# Mutational analysis of a minibinder against ribosomal protein bL28

The target is large ribosomal subunit protein bL28 from Methylocella silvestris.

Target sequence: MSRRCDLTGKAVQTGNLVSHSNHKTRTRFLPNLCNVTLISDVLQRKVRFRVAVAALRSVEHRGGLDAFLAKADDAELSLGARAIKREILKKQAAAS

Starting binder sequence: DEPPPLVRRSAEGLLRLLAALWRSMARRYGPHSERARSYRSQFFRQARHNGLSAIDIRPFGVPP

All structures and effects on binding described here are computed predictions, not laboratory measurements.

(1) The first candidate adds p.Leu14Trp and p.Tyr29Arg to the starting binder, which serves as the reference, and is predicted to diminish binding. In the reference's first helix, Leu14 rests against target Cys34, while Tyr29 lies against target Asp41 and hydrogen-bonds to it. The candidate cannot be placed reliably on the target, so its contacts are unknown and neither mutation can be singled out.

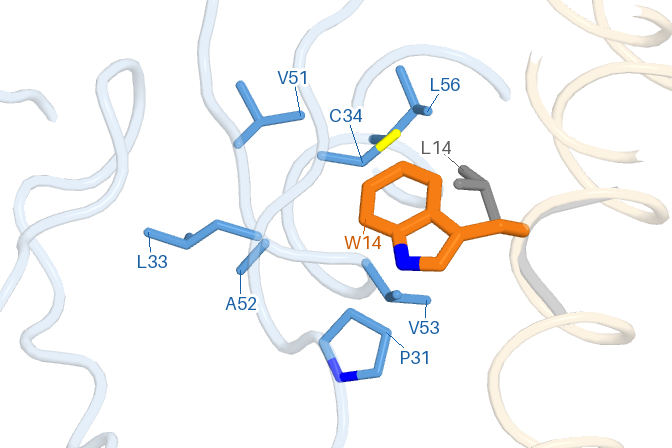
The p.Leu14Trp site, with the earlier binder overlaid on the new pose, shows the old side chain in gray, the new in orange and target residues including Cys34, Val53 and Leu56 in blue. Throughout, dashed lines are the polar contacts of just the one model drawn; the text follows the consensus of the predictions, so the two can differ.

(2) With p.Val7Trp and p.Gln42Leu, computed binding stays about level, and the reference is kept. Binder Val7, in a loop, only grazes target Leu30, whereas Gln42, in the second helix, touches target Thr37 and hydrogen-bonds to its backbone. A leucine side chain cannot make that bond, which suggests it is dispensable, although the new pose is uncertain.

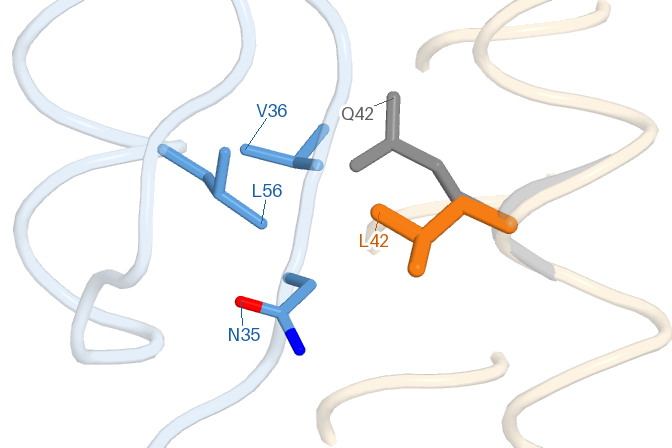
An overlay shows p.Gln42Leu with target Asn35, Val36 and Leu56.

(3) Combining p.Ser24Tyr with p.Tyr29His leaves predicted binding essentially unchanged. Ser24, in the binder's first helix, makes only marginal contact with target Gly63. Histidine at binder position 29 retains an aromatic ring capable of hydrogen bonding and might replace tyrosine beside target Asp41, but no dependable pose confirms this.

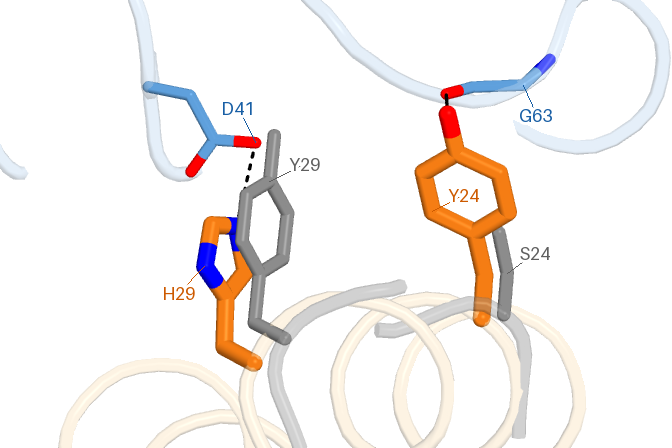
Mutations p.Tyr29His and p.Ser24Tyr appear with target Asp41 and Gly63.

(4) Computed binding goes down with p.Ala20Lys and p.Tyr29Lys. In the reference, these first-helix positions lie against target Glu60 and Asp41, respectively. Lysines might seem suited to such acidic partners, yet the candidate has no well-defined placement. Opposite charge may be a poor substitute for the fit of a small alanine or a rigid tyrosine ring.

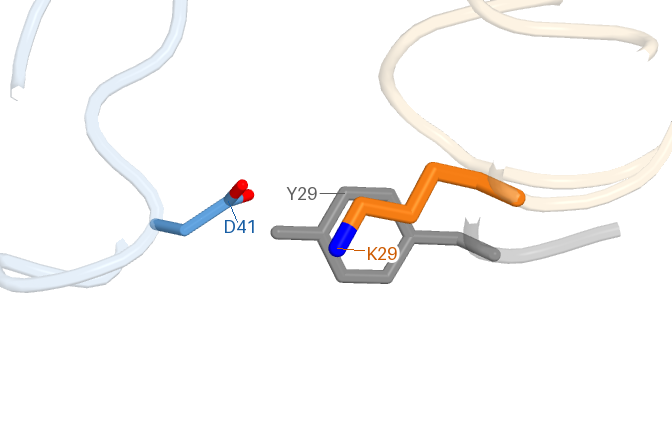
Mutation p.Tyr29Lys is shown with target Asp41.

(5) The pair p.Leu17Phe and p.Arg35Asn is predicted to diminish binding. Leu17, in the binder's first helix, nestles against Leu56, Arg57 and Glu60 of a target helix. Arg35, in its second helix, lies along target Ile39 and Asp41 and forms a salt bridge with the latter. Added bulk at the first site or lost reach at the second could be responsible, but the new contacts are unresolved.

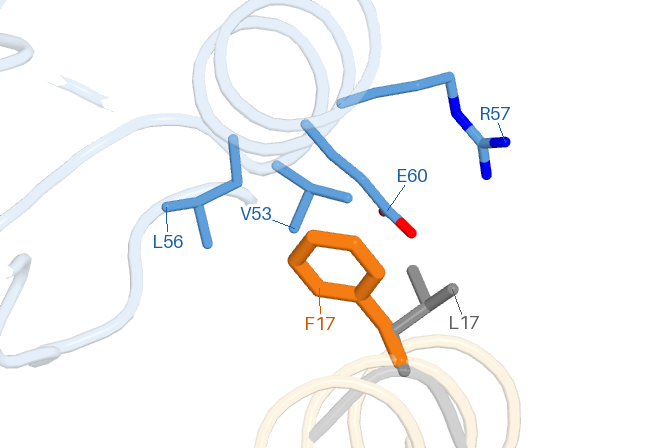
An overlay shows p.Leu17Phe with target Val53, Leu56, Arg57 and Glu60.

(6) On its own, p.Ser24Arg makes little difference to computed binding. The binder's serine scarcely reaches target Gly63, and no contacts can be assigned to the arginine with confidence. Together with candidate 3, this suggests that position 24 accepts large residues without benefiting from them.

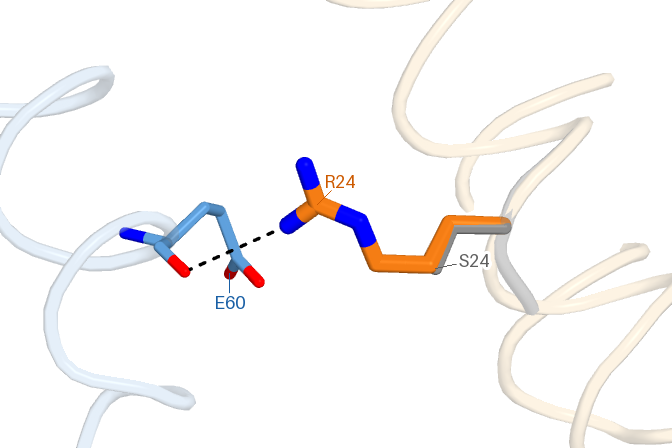
Mutation p.Ser24Arg is overlaid in a view that includes target Glu60.

(7) Predicted binding holds roughly steady under p.Val7Phe and p.Arg28His. Binder Val7 is peripheral, while Arg28, in the first helix, hydrogen-bonds to the backbone of target Gly63. The shorter histidine would probably struggle to preserve that bond, so it may contribute little, though the candidate's placement is doubtful.

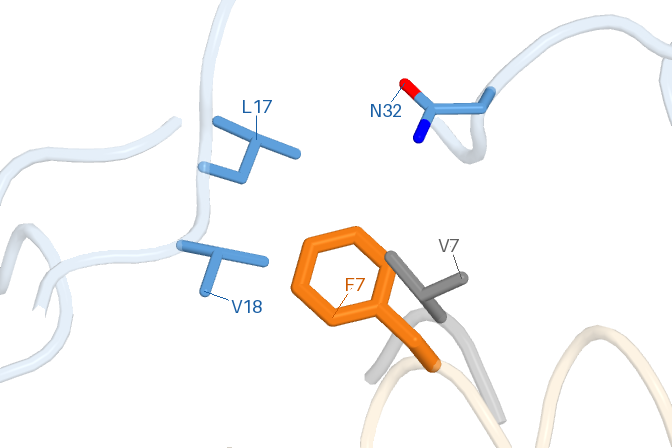
An overlay shows p.Val7Phe with target Leu17, Val18 and Asn32.

(8) For p.Arg35Gly with p.Gln42Thr, computed binding goes down. Glycine removes the binder side chain that meets target Ile39 and Asp41, and threonine shortens the one that reaches target Thr37. Both also favor helices less than the residues they replace. Without a trustworthy pose, lost contacts and a less stable second helix are both plausible causes.

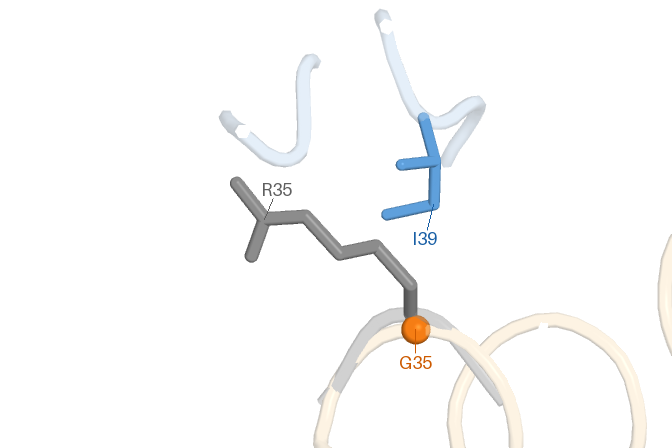
Mutation p.Arg35Gly appears in an overlay with target Ile39.

(9) Together, p.Tyr29Arg and p.Gln42Asn are predicted to diminish binding. They alter the binder's hydrogen-bonding partners for target Asp41 and Thr37, and the replacements cannot be positioned reliably. As in candidates 1 and 4, a flexible basic residue at position 29 accompanies a decline. This hints that the ring matters, although each case includes a second mutation.

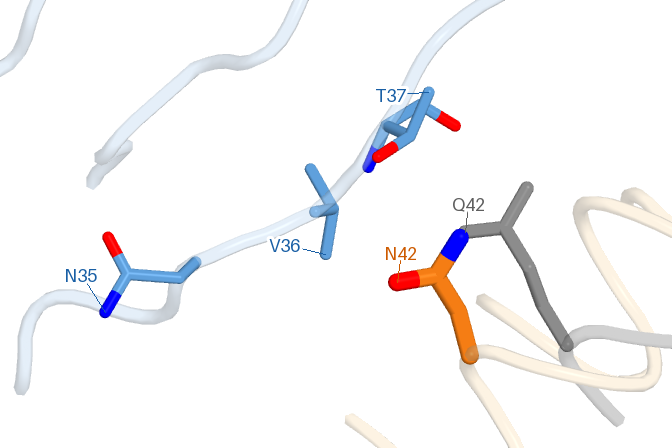
Mutation p.Gln42Asn is shown with target Asn35, Val36 and Thr37.

(10) The single mutation p.Leu14Tyr leaves computed binding about the same. Where leucine meets target Cys34, tyrosine also reaches Val36, Val53 and Leu56 and hydrogen-bonds to the Asn35 backbone. The pose shifts, bringing binder Leu21 against target Leu56 and binder Gln42 against target Val36. However, binder Ala20 leaves target Glu60, and binder Arg28 and Tyr29 lose their hydrogen bonds. Gains and losses appear to cancel, and the mutation is not retained.

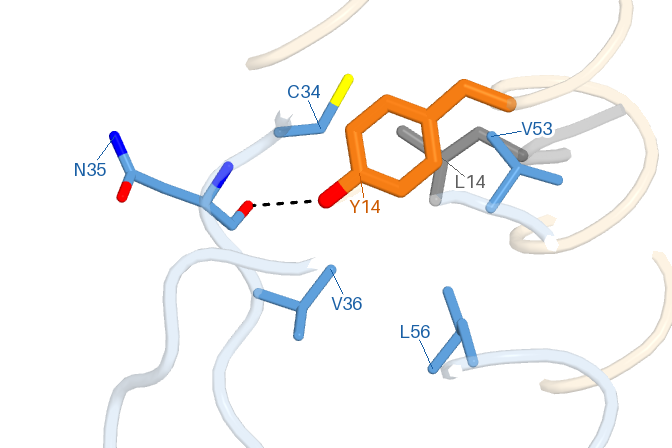
Mutation p.Leu14Tyr is shown among target Cys34, Asn35, Val36, Val53 and Leu56.

(11) When p.Arg35Asn is made alone, computed binding goes down. The new pose is uncertain, but a short, neutral asparagine cannot form the salt bridge to target Asp41 and probably covers less of target Ile39. This mutation could therefore account for the result of candidate 5, leaving the effect of phenylalanine at binder position 17 undetermined.

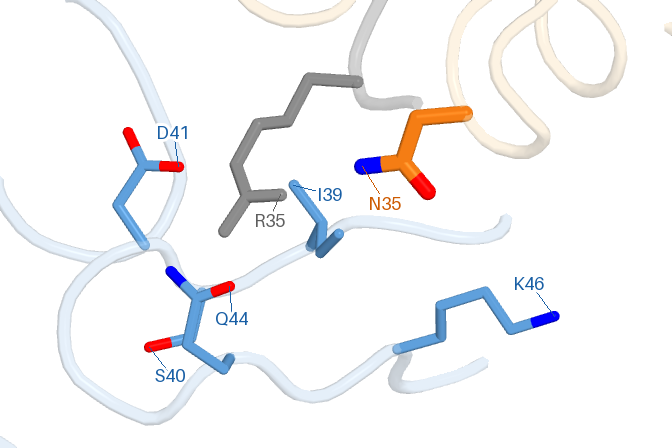
Mutation p.Arg35Asn appears with target Ile39, Ser40, Asp41, Gln44 and Lys46.

(12) A candidate carrying p.Leu17Tyr and p.Tyr39Gln is predicted to diminish binding. Tyr39, in the binder's second helix, leans on Leu38 of a target strand and hydrogen-bonds to the neighboring Ile39 backbone. Glutamine gives up that aromatic surface, while tyrosine at position 17 may crowd the target helix around Leu56. Neither explanation can be checked, because the placement is unreliable.

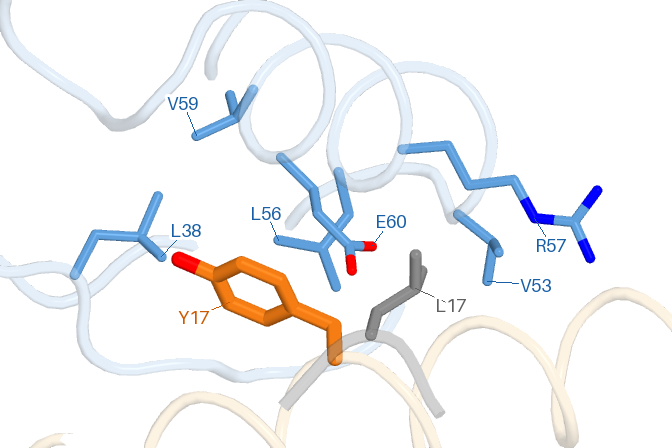
Mutation p.Leu17Tyr is shown with target residues including Leu38, Leu56, Arg57 and Glu60.

(13) With p.Arg40Lys and p.Phe44Ile, computed binding goes up slightly, and this candidate becomes the reference. Neither position in the binder's second helix contacts the target consistently, before or after mutation. Elsewhere, binder Arg28 loses its hydrogen bond to the backbone of target Gly63. The contacts do not explain the small gain.

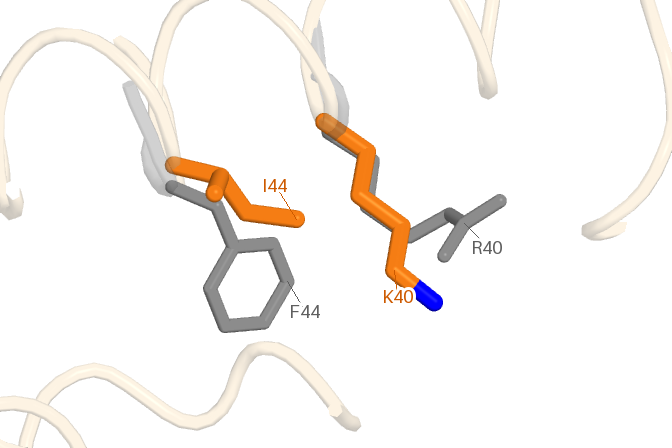
Mutations p.Arg40Lys and p.Phe44Ile are shown, with no target residue near enough to draw.

(14) The mutation p.Ser10Glu is predicted to boost binding greatly and is carried into the reference. Serine at this first-helix position has no stable partner, whereas glutamate lies against Asn32 in a target loop. Binder Pro3 also settles onto target Leu33, Cys34 and Asn35. Since the glutamate forms no salt bridge with the target, the benefit may come from its longer reach and the accompanying docking of the binder's N-terminal loop.

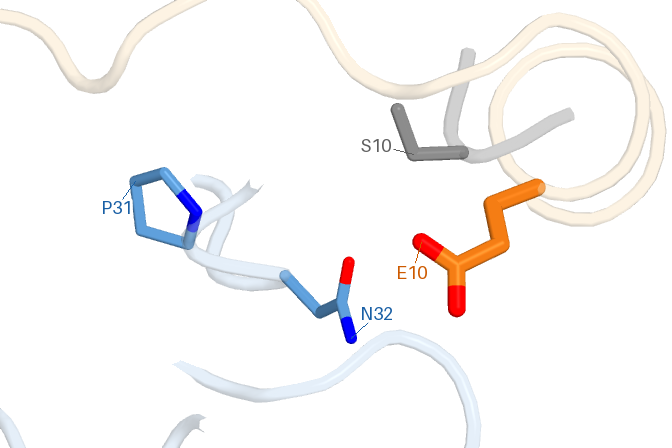
Mutation p.Ser10Glu appears with target Pro31 and Asn32.

(15) Under p.Glu2Gln and p.Pro3Glu, computed binding goes down sharply. In the reference, binder Glu2 hydrogen-bonds to target Asn35, and binder Pro3 sits against target Leu33, Cys34, Asn35 and Arg50. Neither replacement keeps a steady contact. The pose shifts, moving binder Pro5 and Leu6 onto target Arg28, with Leu6 exchanging target Asn32 for Phe29. Binder Leu21 also loses target Glu60, and binder Gln46 loses its bond to the target Asn35 backbone. The original loop thus appears to be an anchor, perhaps through proline's rigid ring, although the two mutations are not separated.

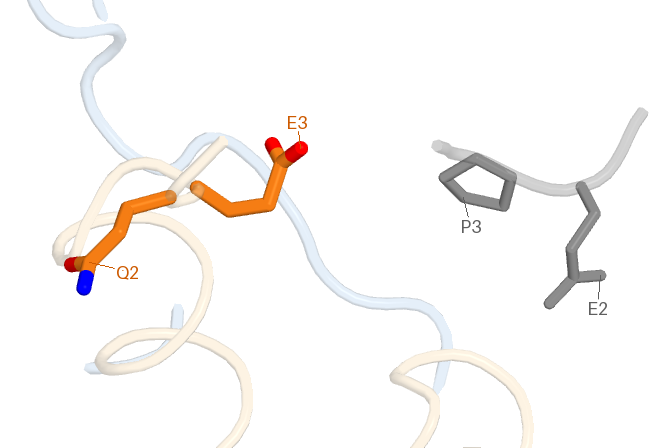
An overlay shows p.Pro3Glu and p.Glu2Gln, with no target residue near enough to draw.

(16) Introducing p.Leu21Phe and p.Glu34Asp is predicted to boost binding, and both mutations enter the reference. In the binder's first helix, Leu21 meets only target Glu60, while phenylalanine also reaches the hydrophobic Leu38 and Val59. In its second helix, Asp34 keeps the glutamate's salt bridge to target Lys46 but loses the accompanying packing. Binder Arg28 gains a salt bridge with target Asp41. Better hydrophobic burial is a plausible cause, though neither mutation is tested alone.

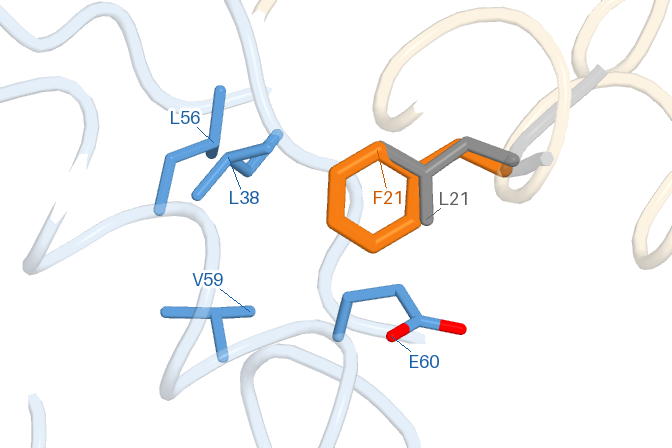
Mutation p.Leu21Phe is shown with target Leu38, Leu56, Val59 and Glu60.

(17) Computed binding barely moves with p.Glu10Tyr and p.Arg35Tyr, so the reference stands. Binder Glu10 now only brushes target Asn32 and Val53, and tyrosine engages both more fully. Binder Tyr35 forfeits the salt bridge to target Asp41 but keeps Ile39, reaches Gln44 and Lys46, and hydrogen-bonds to the Gln44 side chain and backbone. In the shifted pose, binder Leu14 meets target Val53, binder Met25 meets target Ile39, and binder Arg16 pairs with target Glu60. Binder Pro3, however, leaves target Leu33, Cys34 and Asn35, which may offset these gains.

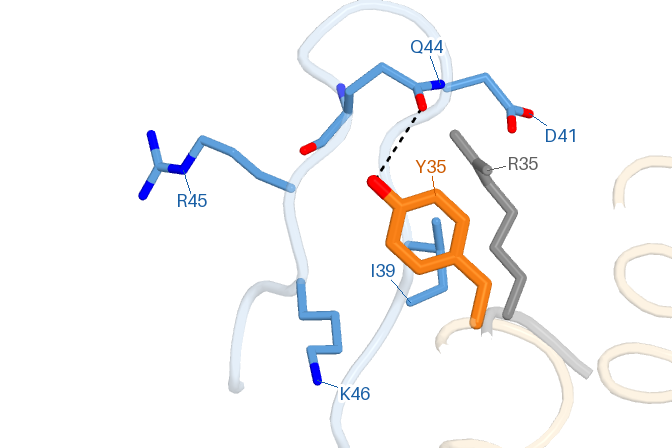
Mutation p.Arg35Tyr appears with target Ile39, Asp41, Gln44, Arg45 and Lys46.

The best design overall is candidate 16, which carries p.Ser10Glu, p.Leu21Phe, p.Glu34Asp, p.Arg40Lys and p.Phe44Ile. Its interface is modelled with confidence, and its predicted binding is far better than that of the starting binder.

Final binder sequence: DEPPPLVRREAEGLLRLLAAFWRSMARRYGPHSDRARSYKSQFIRQARHNGLSAIDIRPFGVPP

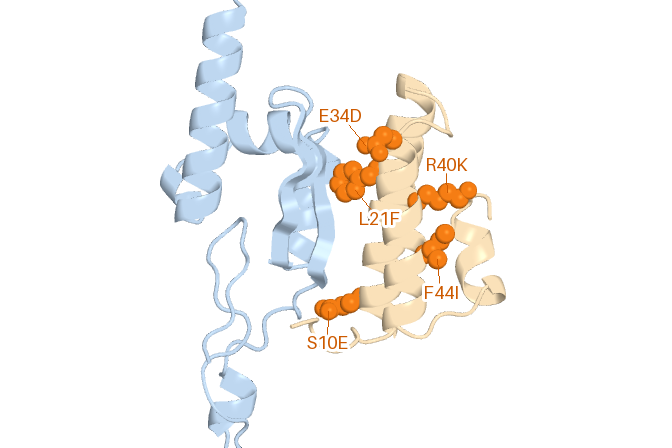
The final complex shows the target in pale blue, the binder in pale orange and side chains that differ from the start as orange spheres.

The predictions favor a binder that covers target residues Asn32 to Asp41 together with the helix bearing Leu56 to Glu60. At the binder's N terminus, they favor keeping Glu2 and Pro3, with the proline against target Leu33 to Asn35, and a side chain longer than serine at position 10, near target Asn32. In the first helix, Leu14 covers target Cys34, Leu17 and the small Ala20 fit against the target helix, and the aromatic Phe21 spans target Leu38 and Val59.

Around target Ile39 and Asp41, the preferred binder has a hydrogen-bonding ring at position 29 and a large side chain at 35, either arginine or possibly tyrosine. Salt bridges join binder Arg28 and Arg35 to target Asp41, and binder Asp34 to target Lys46. Binder Tyr39, Gln42, Arg45 and Gln46 supply hydrogen bonds to the target strand's backbone, although Gln42 appears replaceable.

The predictions argue against a short residue at binder position 35. Less certainly, because the evidence comes from paired mutations, they also disfavor lysine or arginine at 29, replacing Leu17 and Tyr39 together, and disturbing the N-terminal anchor. Larger side chains appear to offer little when their new contacts displace existing ones.